# A minibinder for a bacterial DUF4360 domain-containing protein

Target sequence: MFASLKNLVKVGAPLLIAAATFAGAAQAQVPNYVRVRNISWAGSGCPAGSVAQNVSPDLQAFTLLFDSYIAQVGPGVPIVEKRKNCQLSVDLDFPQGWSYTIFTVDTRGYASLEPGVNGLQQSRYYFMGSAATGTLKTPLVGPVDRDYQIRDVLGLSALVWSPCGATRALNINTEVRLDNSCAPGASGMMTIDSIDGNLKLIYGIQWRRC

Starting binder sequence: MTKYEKLVKELKELLKDYPDFILDDMSDDFVFVADMKKQSFKAYDKDLKNMTDKQYKKIIKEVKKFLKQ

Predicted starting complex, target first:
Amino acid sequence: MFASLKNLVKVGAPLLIAAATFAGAAQAQVPNYVRVRNISWAGSGCPAGSVAQNVSPDLQAFTLLFDSYIAQVGPGVPIVEKRKNCQLSVDLDFPQGWSYTIFTVDTRGYASLEPGVNGLQQSRYYFMGSAATGTLKTPLVGPVDRDYQIRDVLGLSALVWSPCGATRALNINTEVRLDNSCAPGASGMMTIDSIDGNLKLIYGIQWRRC
Amino acid sequence: MTKYEKLVKELKELLKDYPDFILDDMSDDFVFVADMKKQSFKAYDKDLKNMTDKQYKKIIKEVKKFLKQ
């Protein structure tokens, strides 16, 4: 009758299969796509401590959630409440070479506008030190009582000569403005609850490596 | 060149050495200067189309002070 093999040499056998050292020389390549490195903001619609941010693990999407981005008009509402803005700066890492990327920005909020109240959401997009890529305006004319979503779509063309790529800030000045001048007794409010950005590389050509 | 355009040009020159600050003039009725690191700002939107010399000098003085904080 065999006592089990568990008392044999195999239990104490040198499982010294040597620790295989993984000596893989991994050298990270510079990605061939545009990435979100950082997001910063300032403005009357995004006071310090009022914004939650999330950037996706692949650095291709971001979300900003606002708790204070509210414009208002009406009897007894201070005039400074008519316009709120939030200046965003999105630091983008561009790969060396040519790239073309679609940047999609979804602005979501709520609007309650009595008749005679005009709302305007607008966003101005530009690189620091460059001409703006565009100002996109969306009017809302009272009466309105609904959630809204606005999609801005931009092409980002880049030529980067630096062998390691470059970081460039894409500036986005968002604004909500209300006007009840034709009906001063009318009330309105308009919010931005979230801004979502998404990057999609369409093509890229790299001819130098870091 | 309008006084508004002169103001924006002078503000751009002042901000050249301050990379954490952004100037935006969105339209000829709004000027916005932000410290993007501290999340603070100055905004000016009253009567900029018909700006007085006193208002111009006040805005420049306030922005210079804001940059030094």
């Amino acid at each position: 009758m065999f006592a089990s093999l568990k008392n044999l040499v195999k239990v104490g056998a040198p499982l010294l299969i040597a620790a295989a050292t993984f000596a893989g020389a991994a050298q990270a390549q510079v990605p061939n796509y545009v990435r979100v490195r950082n997001i910063s903001w300032a403005g009357s619609g995004c006071p310090a401590g009022s914004v939650a941010q999330n950037v996706s693990p692949d650095l291709q999407a971001f979300t900003l959630l606002f708790d204070s981005y509210i414009a208002q008009v009406g009897p007894g509402v201070p005039i400074v409440e008519k316009r709120k803005n939030c200046q965003l700066s999105v630091d983008l890492d561009f790969p060396q070479g040519w790239s073309y990327t679609i940047f999609t920005v979804d602005t979501r909020g709520y609007a309650s506008l009595e008749p005679g109240v005009n709302g305007l959401q607008q966003s101005r997009y530009y690189f620091m030190g460059s001409a703006a890529t565009g100002t996109l305006k969306t009017p809302l004319v009272g009466p309105v009582d609904r959630d809204y979503q606005i999609r801005d779509v931009l092409g980002l063309s880049a030529l980067v000569w630096s062998p390691c790529g470059a970081t460039r800030a894409l500036n986005i000045n968002t604004e909500v403005r209300l006007d009840n001048s034709c009906a001063p007794g009318a009330s309105g409010m308009m919010t931005i609850d979230s801004i979502d950005g998404n990057l999609k590389l369409i093509y890229g050509i790299q001819w130098r490596r870091c | 060149m309008t006084k508004y355009e002169k103001l924006v040009k002078e503000l751009k020159e002042l901000l050249k050495d301050y990379p954490d600050f952004i100037l935006d003039d969105m339209s000829d009725d709004f000027v916005f200067v932000a410290d993007m690191k501290k999340q603070s700002f100055k905004a000016y939107d009253k009567d900029l189309k018909n700006m007085t010399d006193k208002q111009y000098k006040k805005i420049i003085k306030e922005v210079k002070k804001f940059l030094k904080q």

Every structure and outcome described here is a computational prediction, and none comes from an experiment.

## F41→Y

With F41→Y in the binder's third strand, predicted affinity increases. Tyrosine lies against target G43 and S44 just as phenylalanine does, on a patch where glycine's lack of a side chain leaves room for a flat ring. Elsewhere, binder D45 gains a salt bridge to target R83, while binder F30 loses contact with target N85. The new hydroxyl has no evident partner, so the benefit may be indirect. This mutant becomes the template.

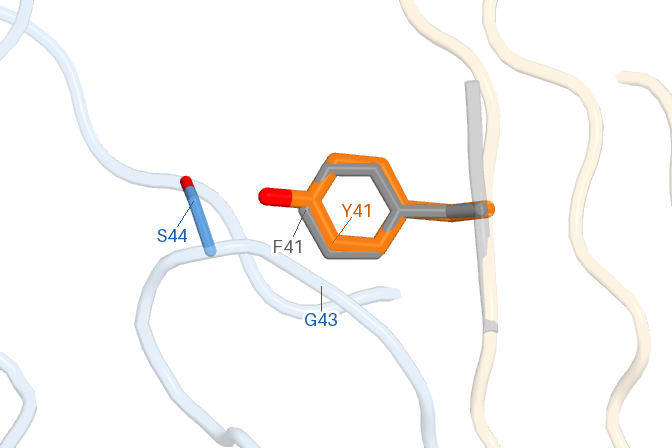
F41→Y beside target G43 and S44, with the old side chain in gray, the new one in orange and target residues in blue. Only one of the repeated predictions is pictured each time, with dashes for its possible hydrogen bonds; the text counts only contacts that most of the models share.

## D24→R

D24→R, in the first strand, is predicted to bind far more weakly. The aspartate forms a salt bridge with target R124, hydrogen-bonds to N173 and rests against Y126. The mutant has no reliable placement on the target, plausibly because arginine brings both bulk and a like charge up to R124. The template keeps D24.

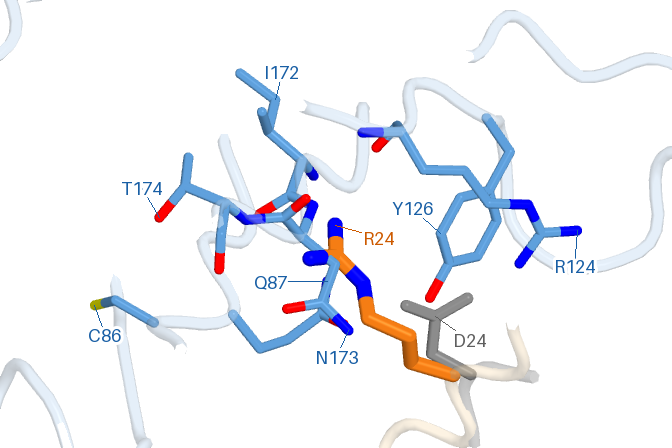
D24→R laid onto the template's pose, with target residues including Q87, R124, Y126 and N173.

## D24→N/F32→M

The double mutant D24→N/F32→M is a better predicted binder. Asparagine gives up the salt bridge to target R124 and the contact with Y126, but keeps its hydrogen bond to N173 and adds one to Q87. In the second strand, methionine touches only target G43, whereas phenylalanine also covers N85 and Q87. Binder F30 regains target N85, and binder D45 loses its salt bridge.

Neither mutation can be credited alone, but a negative charge at position 24 is evidently dispensable. Both are carried forward.

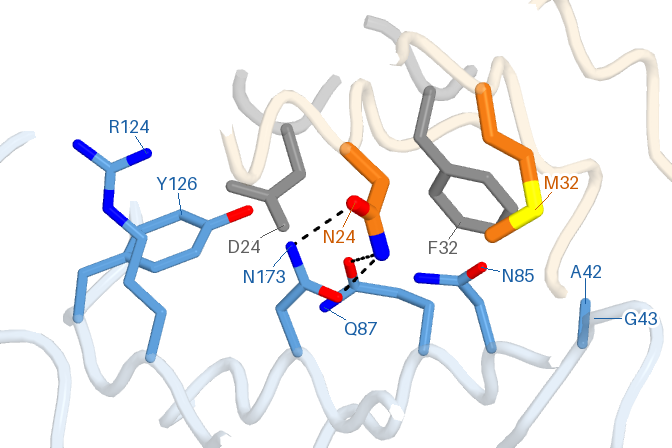
D24→N/F32→M with target residues including G43, N85, Q87, R124 and N173.

## Q39→M/Y41→L

Predicted affinity decreases sharply with Q39→M/Y41→L, both in the third strand. In the template, Q39 lies against target W41 and A48, and Y41 covers G43 and S44. The mutant yields no trustworthy complex. Branched leucine may fit that patch less well than a ring, or the glutamine's amide may matter; the pair cannot tell us which. Neither is kept.

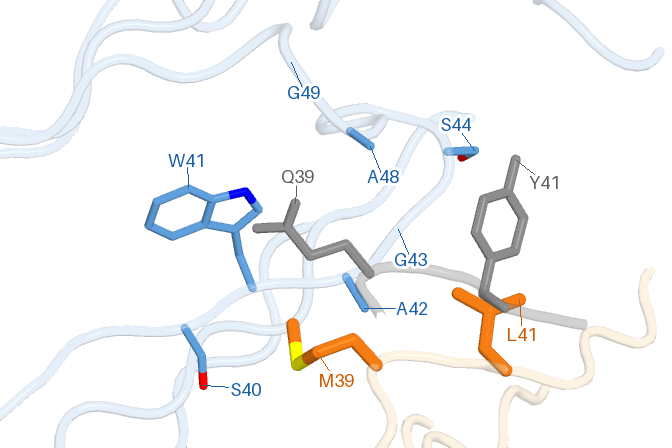
Q39→M/Y41→L near target W41, G43, S44 and A48.

## L23→E

L23→E, in the first strand, is predicted to be deleterious. This position hydrogen-bonds to target Y126 through the backbone, and that bond survives, so the contacts do not explain the loss. Glutamate may support the binder's own strand or core less well than leucine. L23 stays.

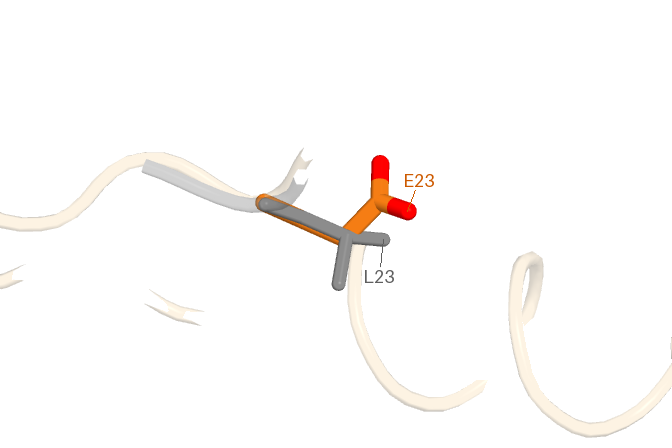
L23→E, with no target residue near enough to be drawn.

## M26→H/Q39→M

Combining M26→H/Q39→M gives a much poorer predicted binder. M26, in the first strand, nestles among target Q122, R124, N173 and E175, where a flexible, nonpolar chain can follow the stems of polar side chains. A shorter, stiffer histidine may not manage that, and the mutant cannot be placed with confidence. However, Q39→M, next to target W41 and A48, features in the other failed pair too and could be responsible in both. The template is unchanged.

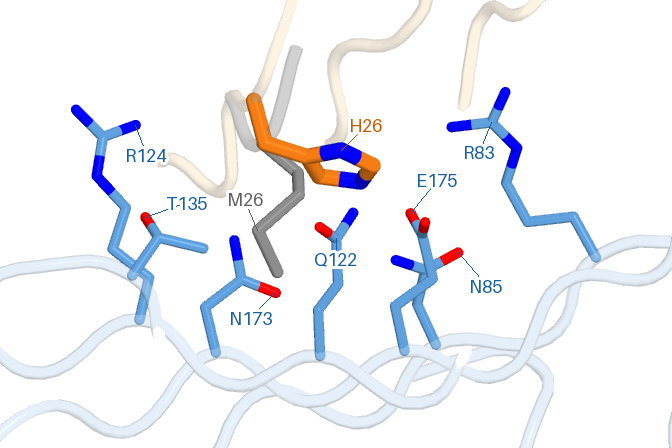
M26→H laid onto the template's pose, amid target residues including Q122, R124, N173 and E175.

## D29→E/M36→Q

The mutant D29→E/M36→Q is expected to bind much more weakly. D29, in the second strand, forms salt bridges with target R83 and R177, while M36 reaches from a loop to target S40, W41, Q87 and L88. No dependable binding mode emerges after the change. Glutamate keeps the charge but extends its reach, and glutamine puts a polar amide against a partly hydrophobic surface. Either could be costly, and both are dropped.

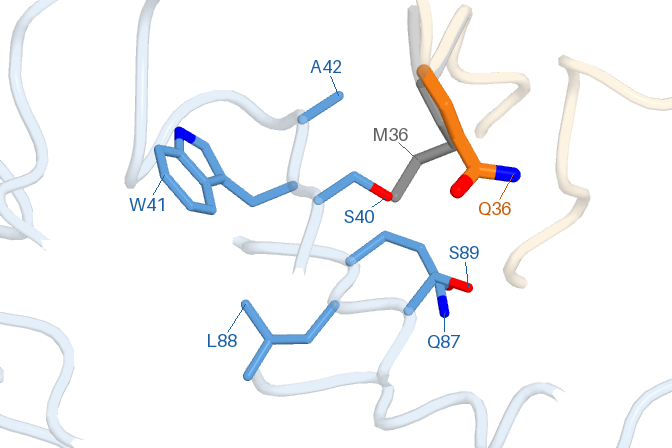
M36→Q laid onto the template's pose, near target S40, W41, Q87 and L88.

## M36→I/Y41→H

M36→I/Y41→H is predicted to be strongly deleterious, and the binder's position becomes uncertain. Isoleucine is hydrophobic, but is shorter than methionine and branches near the backbone, so it may not span the surface around target W41 and L88. Histidine offers target G43 and S44 a smaller, more polar ring than tyrosine. The effects cannot be separated, and the template retains M36 and Y41.

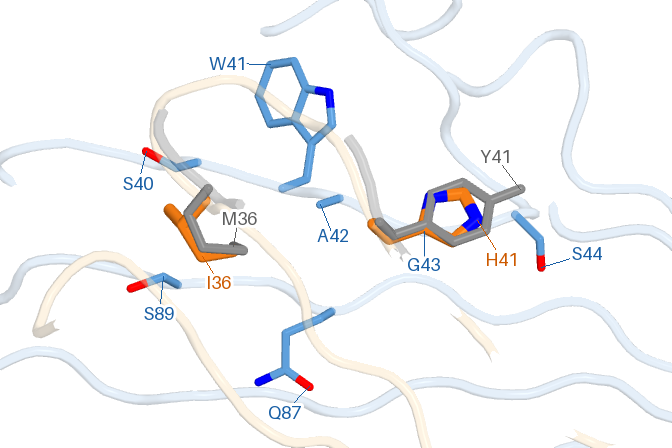
M36→I/Y41→H with target residues including W41, G43, S44 and Q87.

## N24→Q/M36→N

With N24→Q/M36→N, predicted affinity decreases steeply. N24 hydrogen-bonds to target Q87 and N173, and a longer amide might crowd them. Asparagine at 36 is short and polar where methionine lies along target W41 and L88. No convincing complex forms in the model, and the pair is discarded. Each replacement of M36 has accompanied a large predicted loss, which is suggestive, though each came with a second mutation.

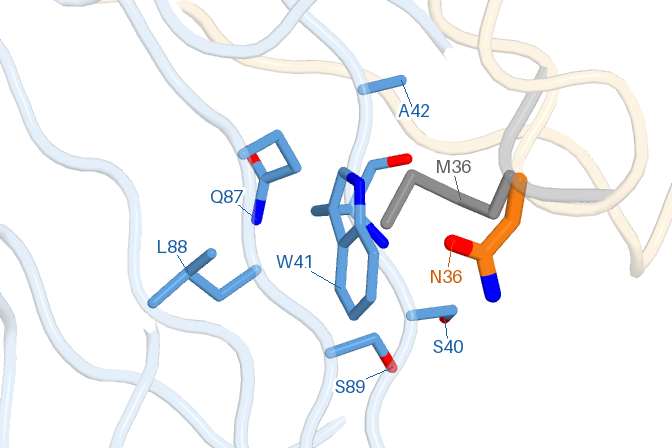
M36→N laid onto the template's pose, beside target S40, W41, Q87 and L88.

## N24→R

The single mutant N24→R is a poorer predicted binder. It adopts a different pose, in which residue 24 has left target Q87 and N173. The arginine instead forms a salt bridge with target D152, hydrogen-bonds to Q121, S123, T138 and the backbone of L136, and leans on I150. These contacts belong to another arrangement and do not add to the original interface. As with D24→R, the likely reading is that the original site cannot accommodate a long, positive side chain. N24 remains.

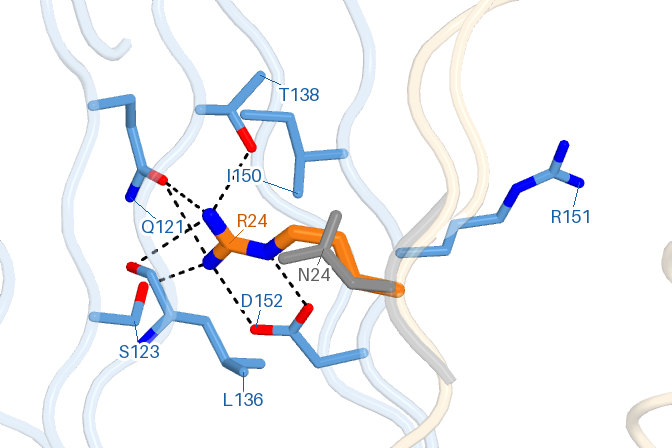
N24→R with the old binder laid onto the new pose, near target residues including Q121, S123, L136, T138 and D152.

## M32→E

M32→E is predicted to bind more weakly. Glutamate trades methionine's contact with target G43 for a hydrogen bond to the backbone of S44, and binder S27 gains one to target R177. In exchange, binder N24 loses its bond to target Q87, binder D25 its backbone bond to target R124, and binder M36 its contact with target S40. The scattered losses suggest that a charge here unsettles the wider fit. The template keeps M32.

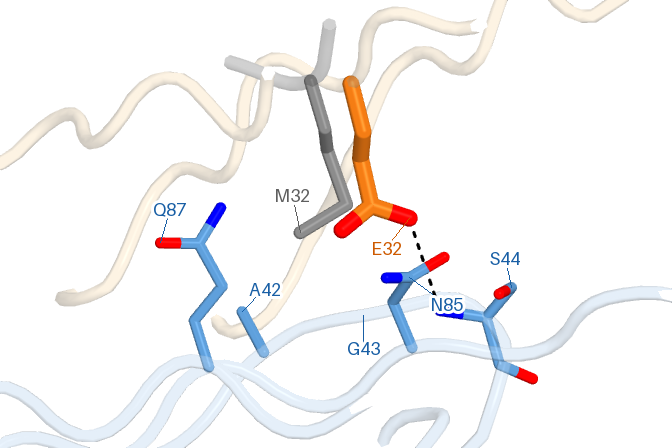
M32→E near target A42, G43, S44, N85 and Q87.

## I22→L/A43→E

Predicted affinity increases with I22→L/A43→E. Leucine, in the first strand, keeps isoleucine's contact with target Q87 and also reaches N171. In the third strand, alanine has no lasting contact, whereas glutamate hydrogen-bonds to target S44 and forms a salt bridge with R83. Binder M26 extends to target T135 and T174, and binder D45 settles against target R83. Meanwhile, binder D29 loses its bridge to R83 and binder N24 its bond to target Q87.

An acid suits this arginine-bearing part of the target, but the leucine could contribute as well. Both mutations enter the template.

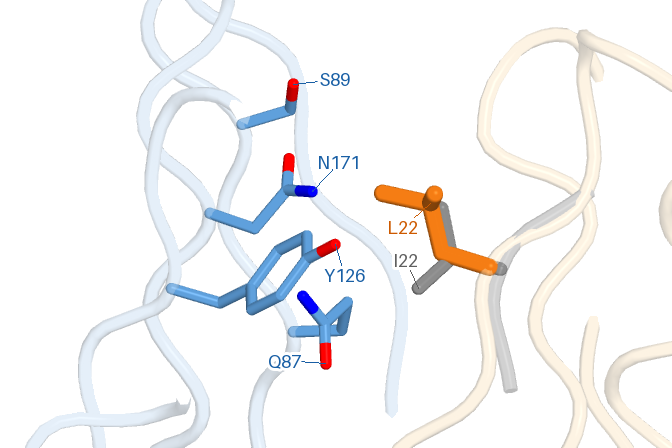
I22→L with target Q87, S89, Y126 and N171.

## S27→Y/D45→Q

S27→Y/D45→Q makes a far poorer predicted binder. Both positions are in loops: S27 only grazes target R177, while D45 rests against target R83 and forms a salt bridge with it. Glutamine removes that charge, and tyrosine adds a large ring in place of a small hydroxyl group. The mutant has no well-defined pose to show which matters more, and neither is adopted.

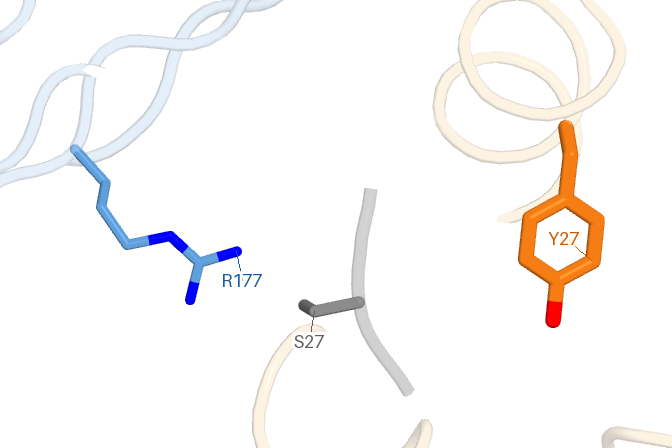
S27→Y laid onto the template's pose, beside target R177.

## S27→Y/F66→L

The pair S27→Y/F66→L is also predicted to be strongly deleterious, again leaving the complex poorly defined. F66 sits in the binder's second helix and has no persistent target contact, so any effect of leucine would presumably come through the fold. Suspicion falls on the tyrosine near target R177, which this mutant shares with the previous one. The template stands.

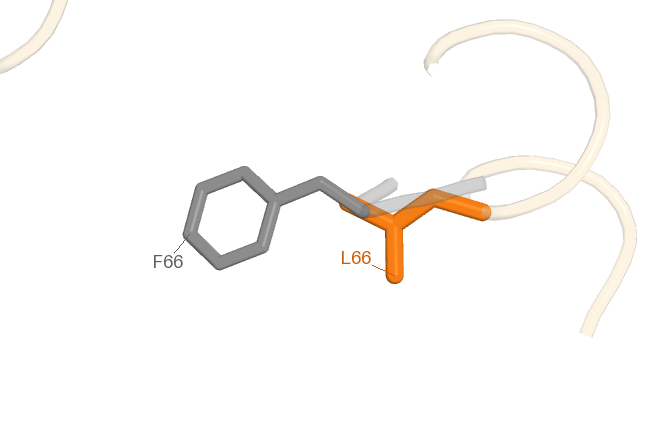
F66→L laid onto the template's pose, with no target residue close enough to be drawn.

## S27→Y

On its own, S27→Y is predicted to bind far more weakly. The binder again finds no reliable placement, so this mutation suffices to account for both preceding losses, leaving D45→Q and F66→L unjudged. Serine's slight contact with target R177 evidently does not imply free space: the ring may crowd the target or distort the binder's loop. S27 is retained.

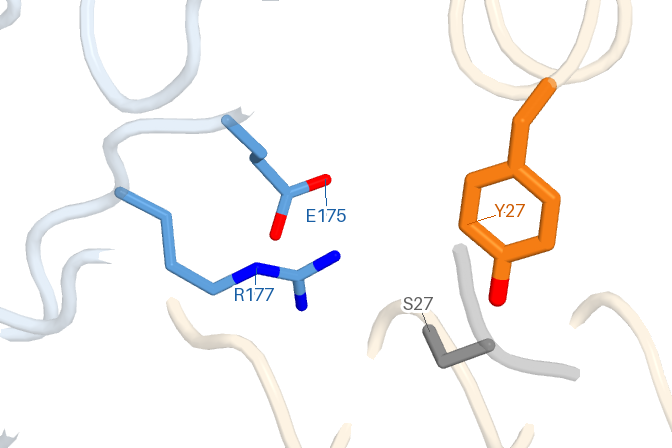
S27→Y laid onto the template's pose, next to target E175 and R177.

## N24→A

N24→A is predicted to be beneficial. In the current template, asparagine no longer hydrogen-bonds to the target and simply rests against N173, a contact that alanine preserves. Binder D25 gains a backbone hydrogen bond to N173, binder M32 reaches target Q87, and binder E43 bonds to the backbone of target S44, while binder M26 lets go of target T135 and T174. A smaller side chain may let the strand seat more closely, consistent with the poor showing of arginine and glutamine here. The mutation is kept.

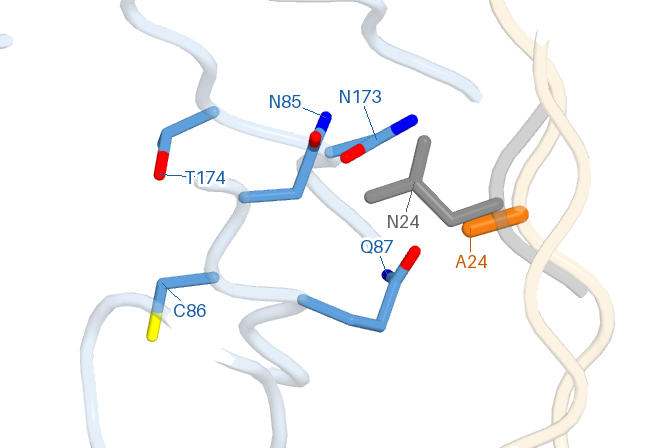
N24→A with target N85, C86, Q87, N173 and T174.

## The final design

The best design combines I22→L/D24→A/F32→M/F41→Y/A43→E. It is a far better predicted binder than the starting design, and its interface is modelled with confidence.

Final binder sequence: MTKYEKLVKELKELLKDYPDFLLADMSDDFVMVADMKKQSYKEYDKDLKNMTDKQYKKIIKEVKKFLKQ

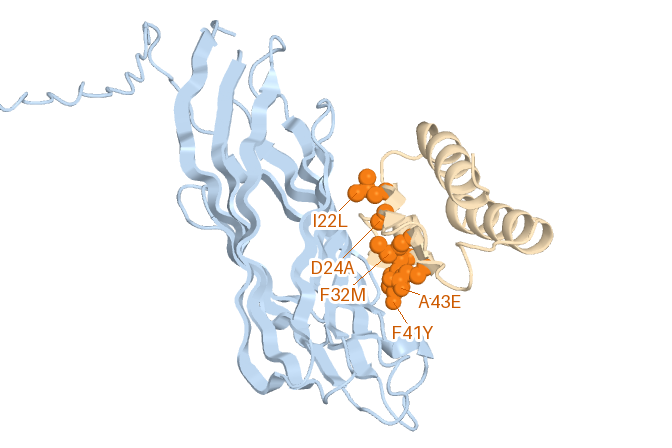
The final complex, with the target in pale blue, the binder in pale orange and side chains that differ from the start as orange spheres.

## What the target wants from a binder

The predictions favor a binder whose strands lie closely against a site made mostly of target strands. In the binder's first strand, L23 and D25 make backbone hydrogen bonds to target Y126 and N173, respectively. Position 24 does best as a small alanine, and position 23 prefers leucine to glutamate.

Acidic side chains meet the target's arginines: binder D25 pairs with R124, D29 with R83 and R177, and D45 with R83. Binder E43 hydrogen-bonds to target S44, though its bridge to R83 is absent from the final model.

Uncharged side chains supply the packing. Binder L22 and M32 meet target Q87, M26 fills the space around target Q122, R124, N173 and E175, and F30 covers target R83 and N85. Binder M36 and Q39 lie against target W41, and a ring at 41, best as tyrosine, covers target G43 and S44.

The clearest things to avoid are arginine at 24, tyrosine in place of the small S27, and glutamate at 23 or 32. Keeping M26, D29, M36, Q39 and D45 is also prudent, although their replacements appear only in double mutants, so the predictions do not establish what each needs individually.